The target is a lipoprotein from Verrucomicrobiales, possibly a single domain of the full protein.

Target sequence: MLRLLASLTVCLTLAGCLGSECVNEVSEVLESPDGTKKIVVFSRNCGATTGFNTQASIIETKQKLPDAGGNAFVVDKGTAKVSWKKDGGVAVVFDRGVRVFKKEPAVSGVAIEYREE

Starting nanobody, numbered sequentially rather than by an antibody scheme: QVQLVESGGGSVQAGGSLRLSCAASGTISNIYSMGWFRQAPGKEREGVAALFRKTGDTYYADSVKGRFTVSLDNAKNTVYLQMNSLKPEDTALYYCAASSGGTISLKRYTPYAYWGQGTQVTVSA

Computed backbone of the complex, before any changes:
């Protein structure tokens, strides 16, 4: 009885403390050819056990990167090379063996082409 | 052809400040981004801070956020790195870099075609 109540209290307090601490670490920023958009490549770490990940968001050039996960792709177990194509689309090349959590075909009207190498 | 010349390096005690300058000359009209890299002995060169010339948008490595400020004086074609609250781990050779592409990277140096010779910063405990 007393051990169960103590365990429940500890779980509640730990859950409250852990829910608010994610940090985006920007590694690359690539402006679109027309200068209106940018793709921001970053990692997002939400605590001590968060592994390496690679994410990207496509946002307007003047917009700050939101405190959120990537709107274009989210992968772990590798990185990505990102480039703007001359037609205004985006090319993404993942490392072989990445685990994919998100892989959008388009963001804000920007088409995204993915491949592995 | 672009030439980059750094200045302002030196020795300070922990908690001190330094301001680095990087003067750009030559065919600078096509430089889109400028920034600072550093290399400590036995370590790989790493990105510190960079900006886009047209928008003035700035980006920083997490290790220097809140302590370092990168800025540009367009009239002098000079980028600055204001380094405050310096720590011994900031000891490194600091390089100015420039790219003609619309890319900033704080992890890879290959987007940057132009490099200065570097200026030494030494921070003692």
């Amino acid at each position: 009885m007393l051990r169960l109540l103590a365990s429940l209290t500890v779980c509640l307090t730990l859950a409250g403390c852990l829910g608010s601490e994610c940090v985006n670490e920007v590694s690359e920023v690539l402006e679109s050819p027309d200068g209106t958009k940018k793709i921001v490549v970053f990692s997002r770490n939400c605590g001590a056990t968060t592994g390496f990940n690679t994410q990207a968001s496509i946002i307007e050039t003047k917009q700050k990167l939101p405190d959120a996960g990537g709107n274009a792709f989210v992968v772990d177990k590798g990185t990505a090379k990102v480039s703007w194509k001359k037609d205004g689309g985006v090319a993404v090349v993942f490392d072989r063996g990445v685990r994919v959590f998100k892989k959008e075909p388009a963001v804000s009207g920007v088409a995204i082409e993915y491949r592995e190498e | 052809q672009v030439q980059l010349v750094e200045s302002g390096g030196g020795s300070v005690q922990a908690g001190g400040s330094l301001r680095l300058s990087c003067a750009a000359s030559g065919t600078i009209s096509n430089i889109y981004s400028m920034g600072w890299f550093r290399q400590a002995p036995g370590k790989e060169r790493e990105g510190v801070a960079a900006l886009f010339r047209k928008t003035g948008d700035t980006y920083y490595a997490d290790s220097v956020k809140g302590r370092f400020t990168v800025s540009l004086d367009n009239a002098k074609n000079t980028v600055y790195l204001q380094m405050n609250s310096l720590k011994p781990e900031d000891t490194a050779l600091y390089y100015c870099a420039a790219s003609s592409g619309g890319t900033i990277s704080l992890k890879r140096y290959t987007p940057y075609a132009y490099w200065g010779q570097g200026t030494q910063v030494t921070v003692s405990a």

All structures and effects on binding described here were computed, and none has been tested experimentally.

## Trial 1: Y59K, I104M and L106W

Together, Y59K, I104M and L106W were predicted to impair binding severely relative to the starting design, which remained the baseline. In CDR2, Tyr59 had rested against target Val26 and Val29 and hydrogen-bonded to Lys38. In CDR3, Ile104 and Leu106 had formed main-chain hydrogen bonds with target Val29 and Ser27, respectively. The variant could not be placed reliably, and no single change could be blamed.

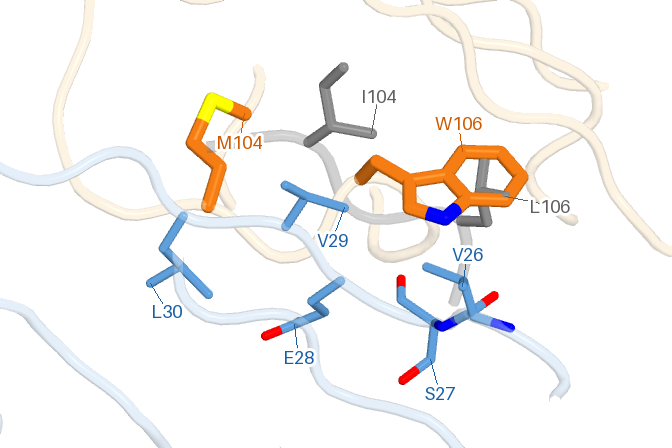
I104M and L106W laid onto the earlier pose by target Val26 through Leu30, with old side chains gray, new ones orange and target residues blue. In every panel, a dashed line is a polar contact in that particular model; the text goes by what most predictions agree on, which may be fewer bonds.

## Trial 2: Y59F

Y59F alone gave a poorer predicted binder and was dropped. Phenylalanine kept the ring but lacked the hydroxyl, so the missing hydrogen bond to target Lys38 was a plausible cause, although the modeled complex was too uncertain to confirm it.

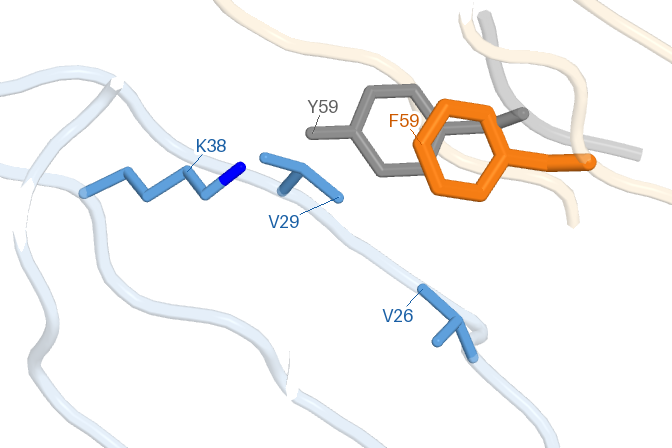
Y59F with target Val26, Val29 and Lys38.

## Trial 3: L106T

L106T was far inferior to the baseline by the score, with no dependable binding mode. Leu106 had bonded to target Ser27 through its backbone, which threonine could also do, so that contact did not explain the loss.

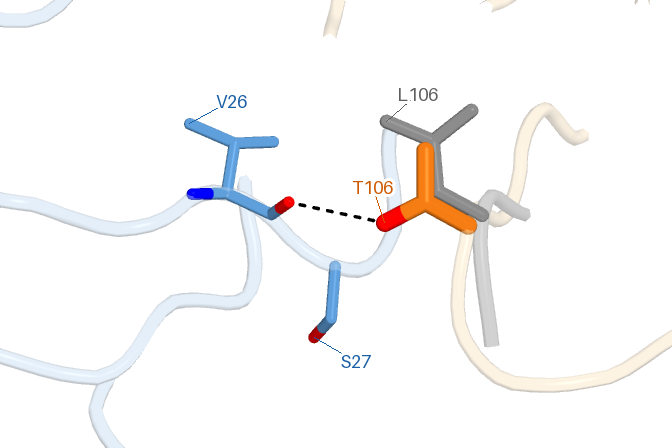
L106T beside target Val26 and Ser27.

## Trial 4: F52Y, T55Y and R108Y

The combination of F52Y, T55Y and R108Y was predicted to impair binding. In CDR2, Phe52 had lain against target Val29 and Glu31, while Thr55 only grazed Glu31 and Thr61. Arg108 in CDR3 had formed a salt bridge with target Glu28, which neutral tyrosine could not reproduce. The variant's placement was uncertain, and the individual effects could not be separated.

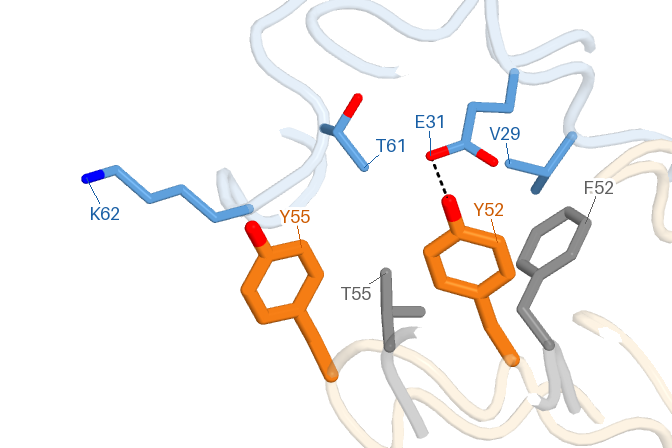
F52Y and T55Y near target Val29, Glu31, Thr61 and Lys62.

## Trial 5: F52W, G102W and R108K

F52W, G102W and R108K produced a much poorer predicted binder. Gly102 in CDR3 had shared a main-chain hydrogen bond with target Glu31, the residue that Phe52 also touched. Two tryptophans may have crowded that spot, or lysine may have reached target Glu28 less well than arginine, but no reliable complex emerged to settle the matter.

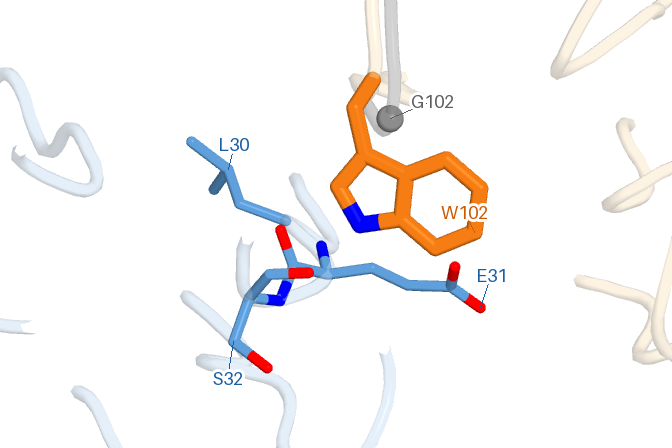
G102W laid onto the earlier pose by target Leu30, Glu31 and Ser32.

## Trial 6: I104G

I104G was predicted to impair binding greatly, and left the nanobody without a well-defined position on the target. Ile104 had paired its backbone with target Val29. Side chains branched at the beta carbon favor an extended strand, so flexible glycine may have made that pairing harder to hold.

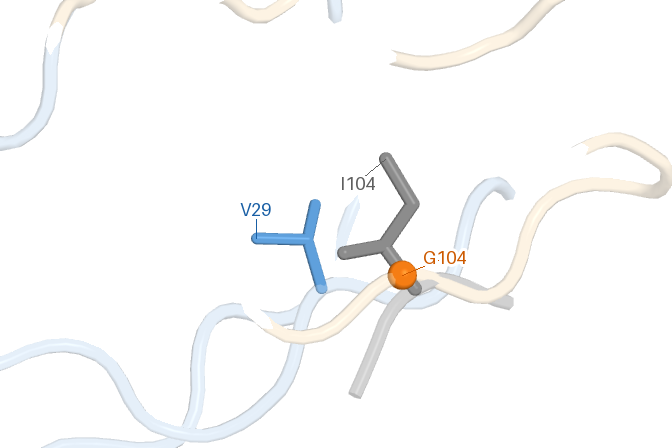
I104G next to target Val29.

## Trial 7: G102K

G102K was far superior by the score and became the baseline. Lys102 retained the main-chain bond that glycine had made with target Glu31, while also lying against that residue and hydrogen-bonding to the backbone of Pro33. Its long side chain probably helped by extending the interface onto the adjoining target loop.

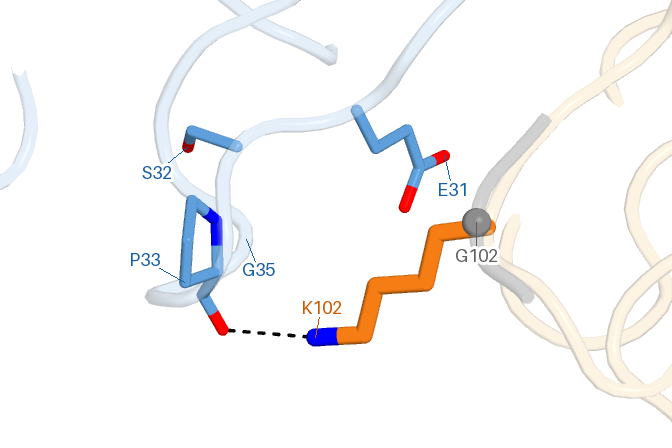
G102K with target Glu31, Ser32, Pro33 and Gly35.

## Trial 8: D57Q

D57Q left predicted binding about level with the G102K baseline and was not kept. Asp57 in CDR2 had formed a salt bridge with target Lys38. Gln57 instead made hydrogen bonds to Lys38 and the backbone of Thr61, which apparently compensated for the lost charge pair.

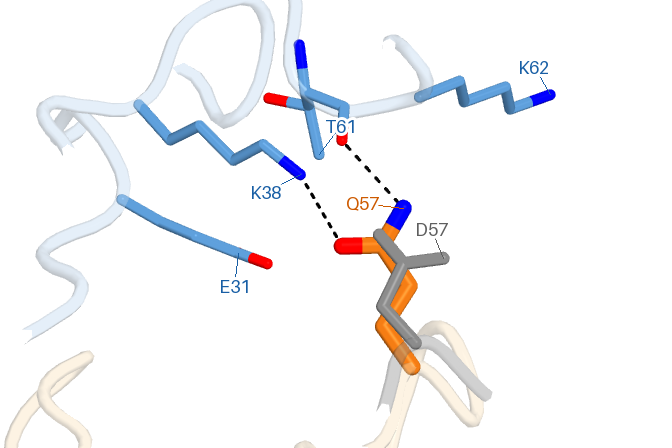
D57Q among target Glu31, Lys38, Thr61 and Lys62.

## Trial 9: Y59R

Y59R yielded a far poorer predicted binder with no trustworthy binding mode. Tyr59 had touched target Val29 and hydrogen-bonded to Lys38. Arginine removed the ring and its hydroxyl and would have brought a positive charge near the lysine, a likely mismatch.

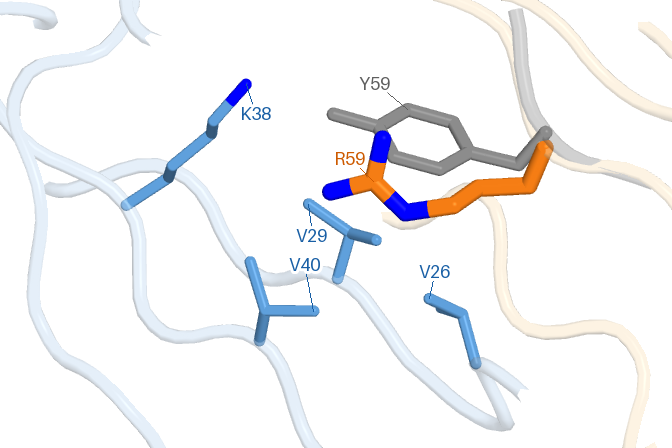
Y59R laid onto the earlier pose by target Val26, Val29, Lys38 and Val40.

## Trial 10: R108H

R108H was inferior to the baseline by the score. Histidine, shorter and mostly neutral, made no lasting contact where arginine had paired with target Glu28. The binder's Ser105 also lost its hydrogen bond to Glu28, so a weaker hold on this glutamate probably accounted for the decline.

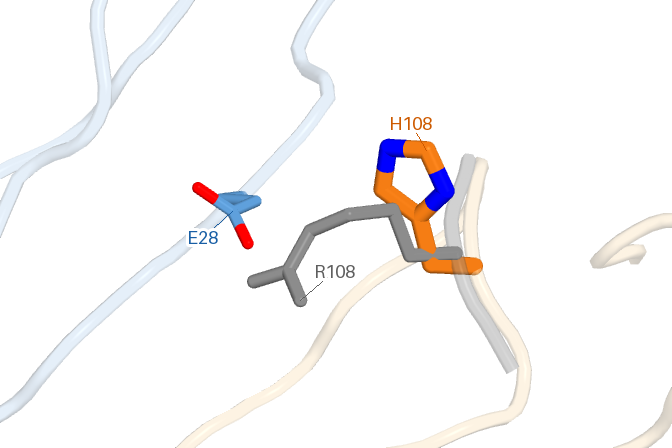
R108H and target Glu28.

## Trial 11: F52R

F52R was predicted to impair binding. Arg52 gained a salt bridge with target Glu31, and the binder's Tyr32 also touched and hydrogen-bonded to that glutamate. However, the phenyl ring's packing against Val29 and Glu31 disappeared, as did the bond from Tyr59 to target Lys38. Those losses seemed to outweigh the gains.

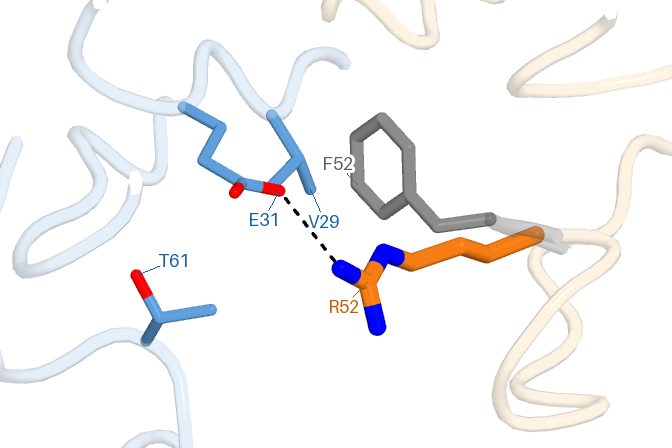
F52R with target Val29, Glu31 and Thr61.

## Trial 12: T103N

T103N made a poorer predicted binder. Thr103 in CDR3 had only brushed target Val29 and Leu30, whereas asparagine sat more fully against Leu30. The binder's Ser105 lost its hydrogen bond to target Glu28, which may have mattered because Asn103 offered that glutamate nothing in return.

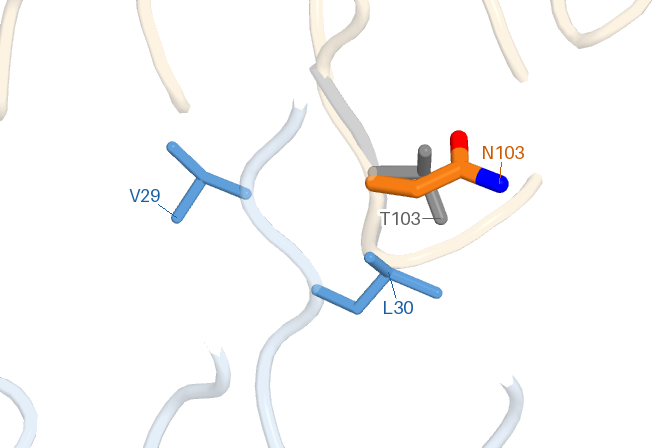
T103N beside target Val29 and Leu30.

## Trial 13: F52Y

On its own, F52Y was far inferior by the score. Tyr52 hydrogen-bonded to target Glu31, the binder's Lys54 and Lys102 gained salt bridges with it, and framework Asp62 added a hydrogen bond with target Glu25. As with arginine, though, the ring packing against Val29 and Glu31 and the Tyr59 bond to Lys38 were lost. Extra polar contacts again appeared to be a poor exchange for these.

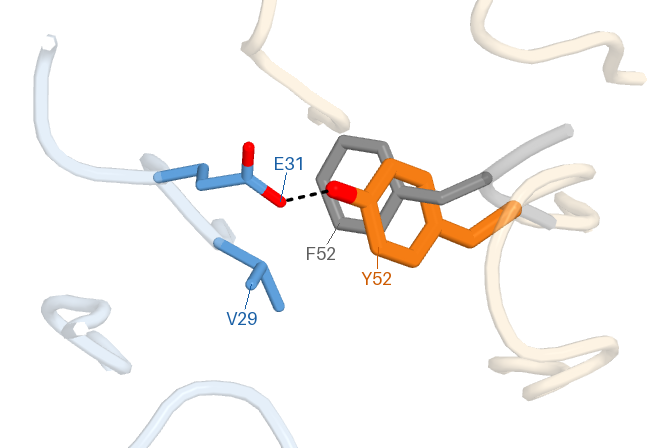
F52Y with target Val29 and Glu31.

## Trial 14: D57E

D57E was essentially tied with the baseline by the score and was not adopted. Glutamate preserved aspartate's salt bridge with target Lys38, suggesting that either chain length could serve.

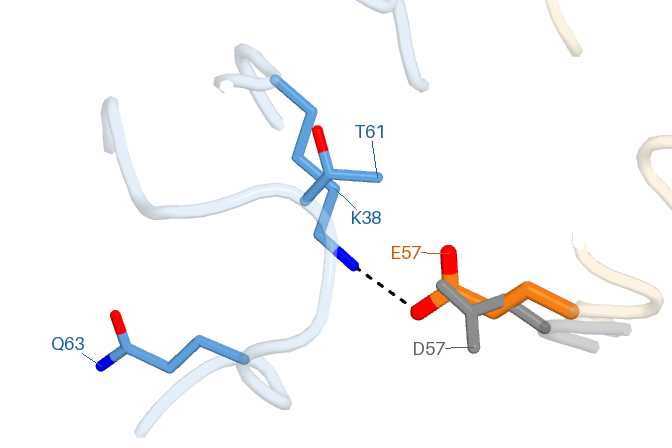
D57E near target Lys38, Thr61 and Gln63.

## Trial 15: T55S, T103R and I104V

T55S, T103R and I104V were together predicted to improve binding, and all three joined G102K in the baseline. Ser55 hydrogen-bonded to target Glu31, which threonine had hardly reached. Arg103 turned a marginal position into a broad contact, lying along target Glu28 and Leu30, forming a salt bridge with Glu28 and bonding to the backbone of Val82. Val104, beta-branched like isoleucine, kept the main-chain bond to target Val29 and also nestled against it.

Elsewhere, the binder's Ser105 left Glu28 for a hydrogen bond to the Ser27 backbone, and Asp57 now lay close to the like-charged target Glu31. No variant isolated any of these changes, so the credit belonged to the set.

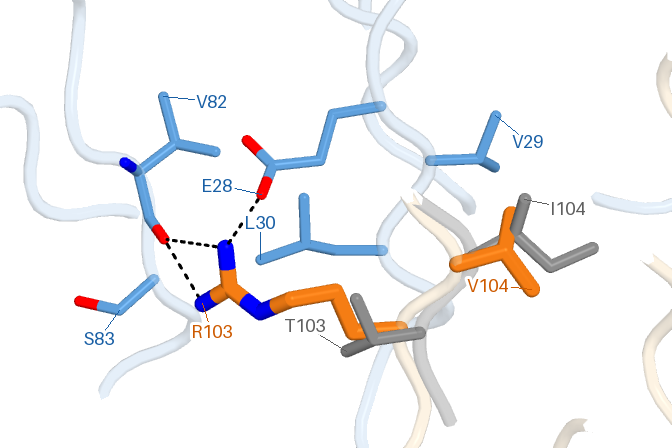
T103R and I104V with target Glu28, Val29, Leu30, Val82 and Ser83.

## Trial 16: Y59F

Repeated on the updated baseline, Y59F again gave a poorer predicted binder and was discarded. This time the contacts could be read: Phe59 still touched target Val29 but lost the hydrogen bond to Lys38, while the binder's Ser105 regained contact with target Glu28. This supported the inference that the tyrosine hydroxyl mattered.

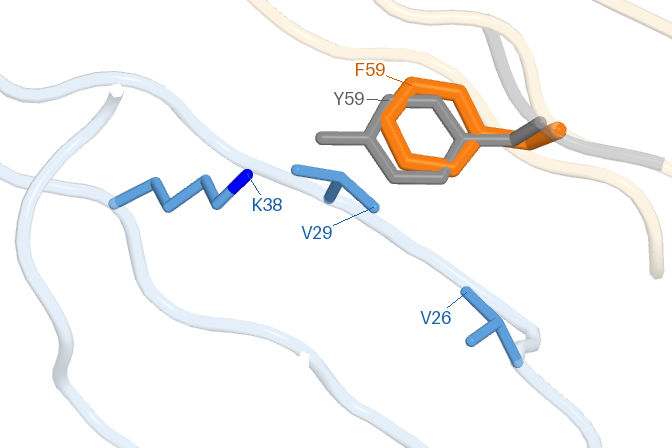
Y59F with target Val26, Val29 and Lys38.

## Trial 17: D57Q

D57Q was now superior to the baseline by the score and was kept. Asp57 had paired with target Lys38 but also sat near Glu31. Neutral Gln57 gave up the salt bridge and settled against target Thr61 and Lys62, while the binder's Leu106 gained contact with Val26. Relief of the repulsion with Glu31, which appeared only in trial 15, may explain why the same change had made no difference in trial 8.

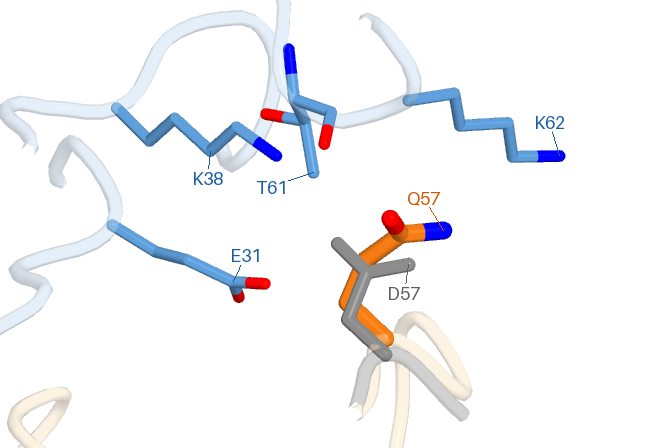
D57Q among target Glu31, Lys38, Thr61 and Lys62.

## Final design and target preferences

The best design carried T55S, D57Q, G102K, T103R and I104V. It was a far better predicted binder than the start, and its interface was modeled with confidence.

Final sequence: QVQLVESGGGSVQAGGSLRLSCAASGTISNIYSMGWFRQAPGKEREGVAALFRKSGQTYYADSVKGRFTVSLDNAKNTVYLQMNSLKPEDTALYYCAASSGKRVSLKRYTPYAYWGQGTQVTVSA

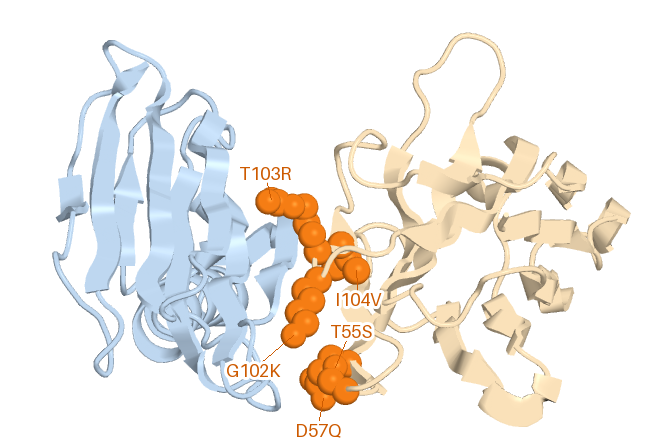
The final complex, with the target pale blue, the binder pale orange and side chains that differ from the start as orange spheres.

The predictions favored a CDR3 paired with the target strand, with binder positions 102, 104 and 106 making main-chain bonds to Glu31, Val29 and Ser27. They preferred lysine at 102, a beta-branched hydrophobic residue at 104 and leucine at 106. Positive side chains suited the strand's acidic residues: in the final model Arg103 paired with target Glu28 and Lys107 with Glu25, and arginine outperformed histidine at 108.

In CDR2, they favored Phe52 against target Val29 and Glu31, and Tyr59 with its hydroxyl available to Lys38. Small, polar Ser55 was part of a favorable set, and neutral glutamine was preferred at 57 once that position lay near Glu31. The predictions argued against glycine at 104, threonine at 106, asparagine at 103, replacing Tyr59, and trading the packing of Phe52 for extra polar bonds.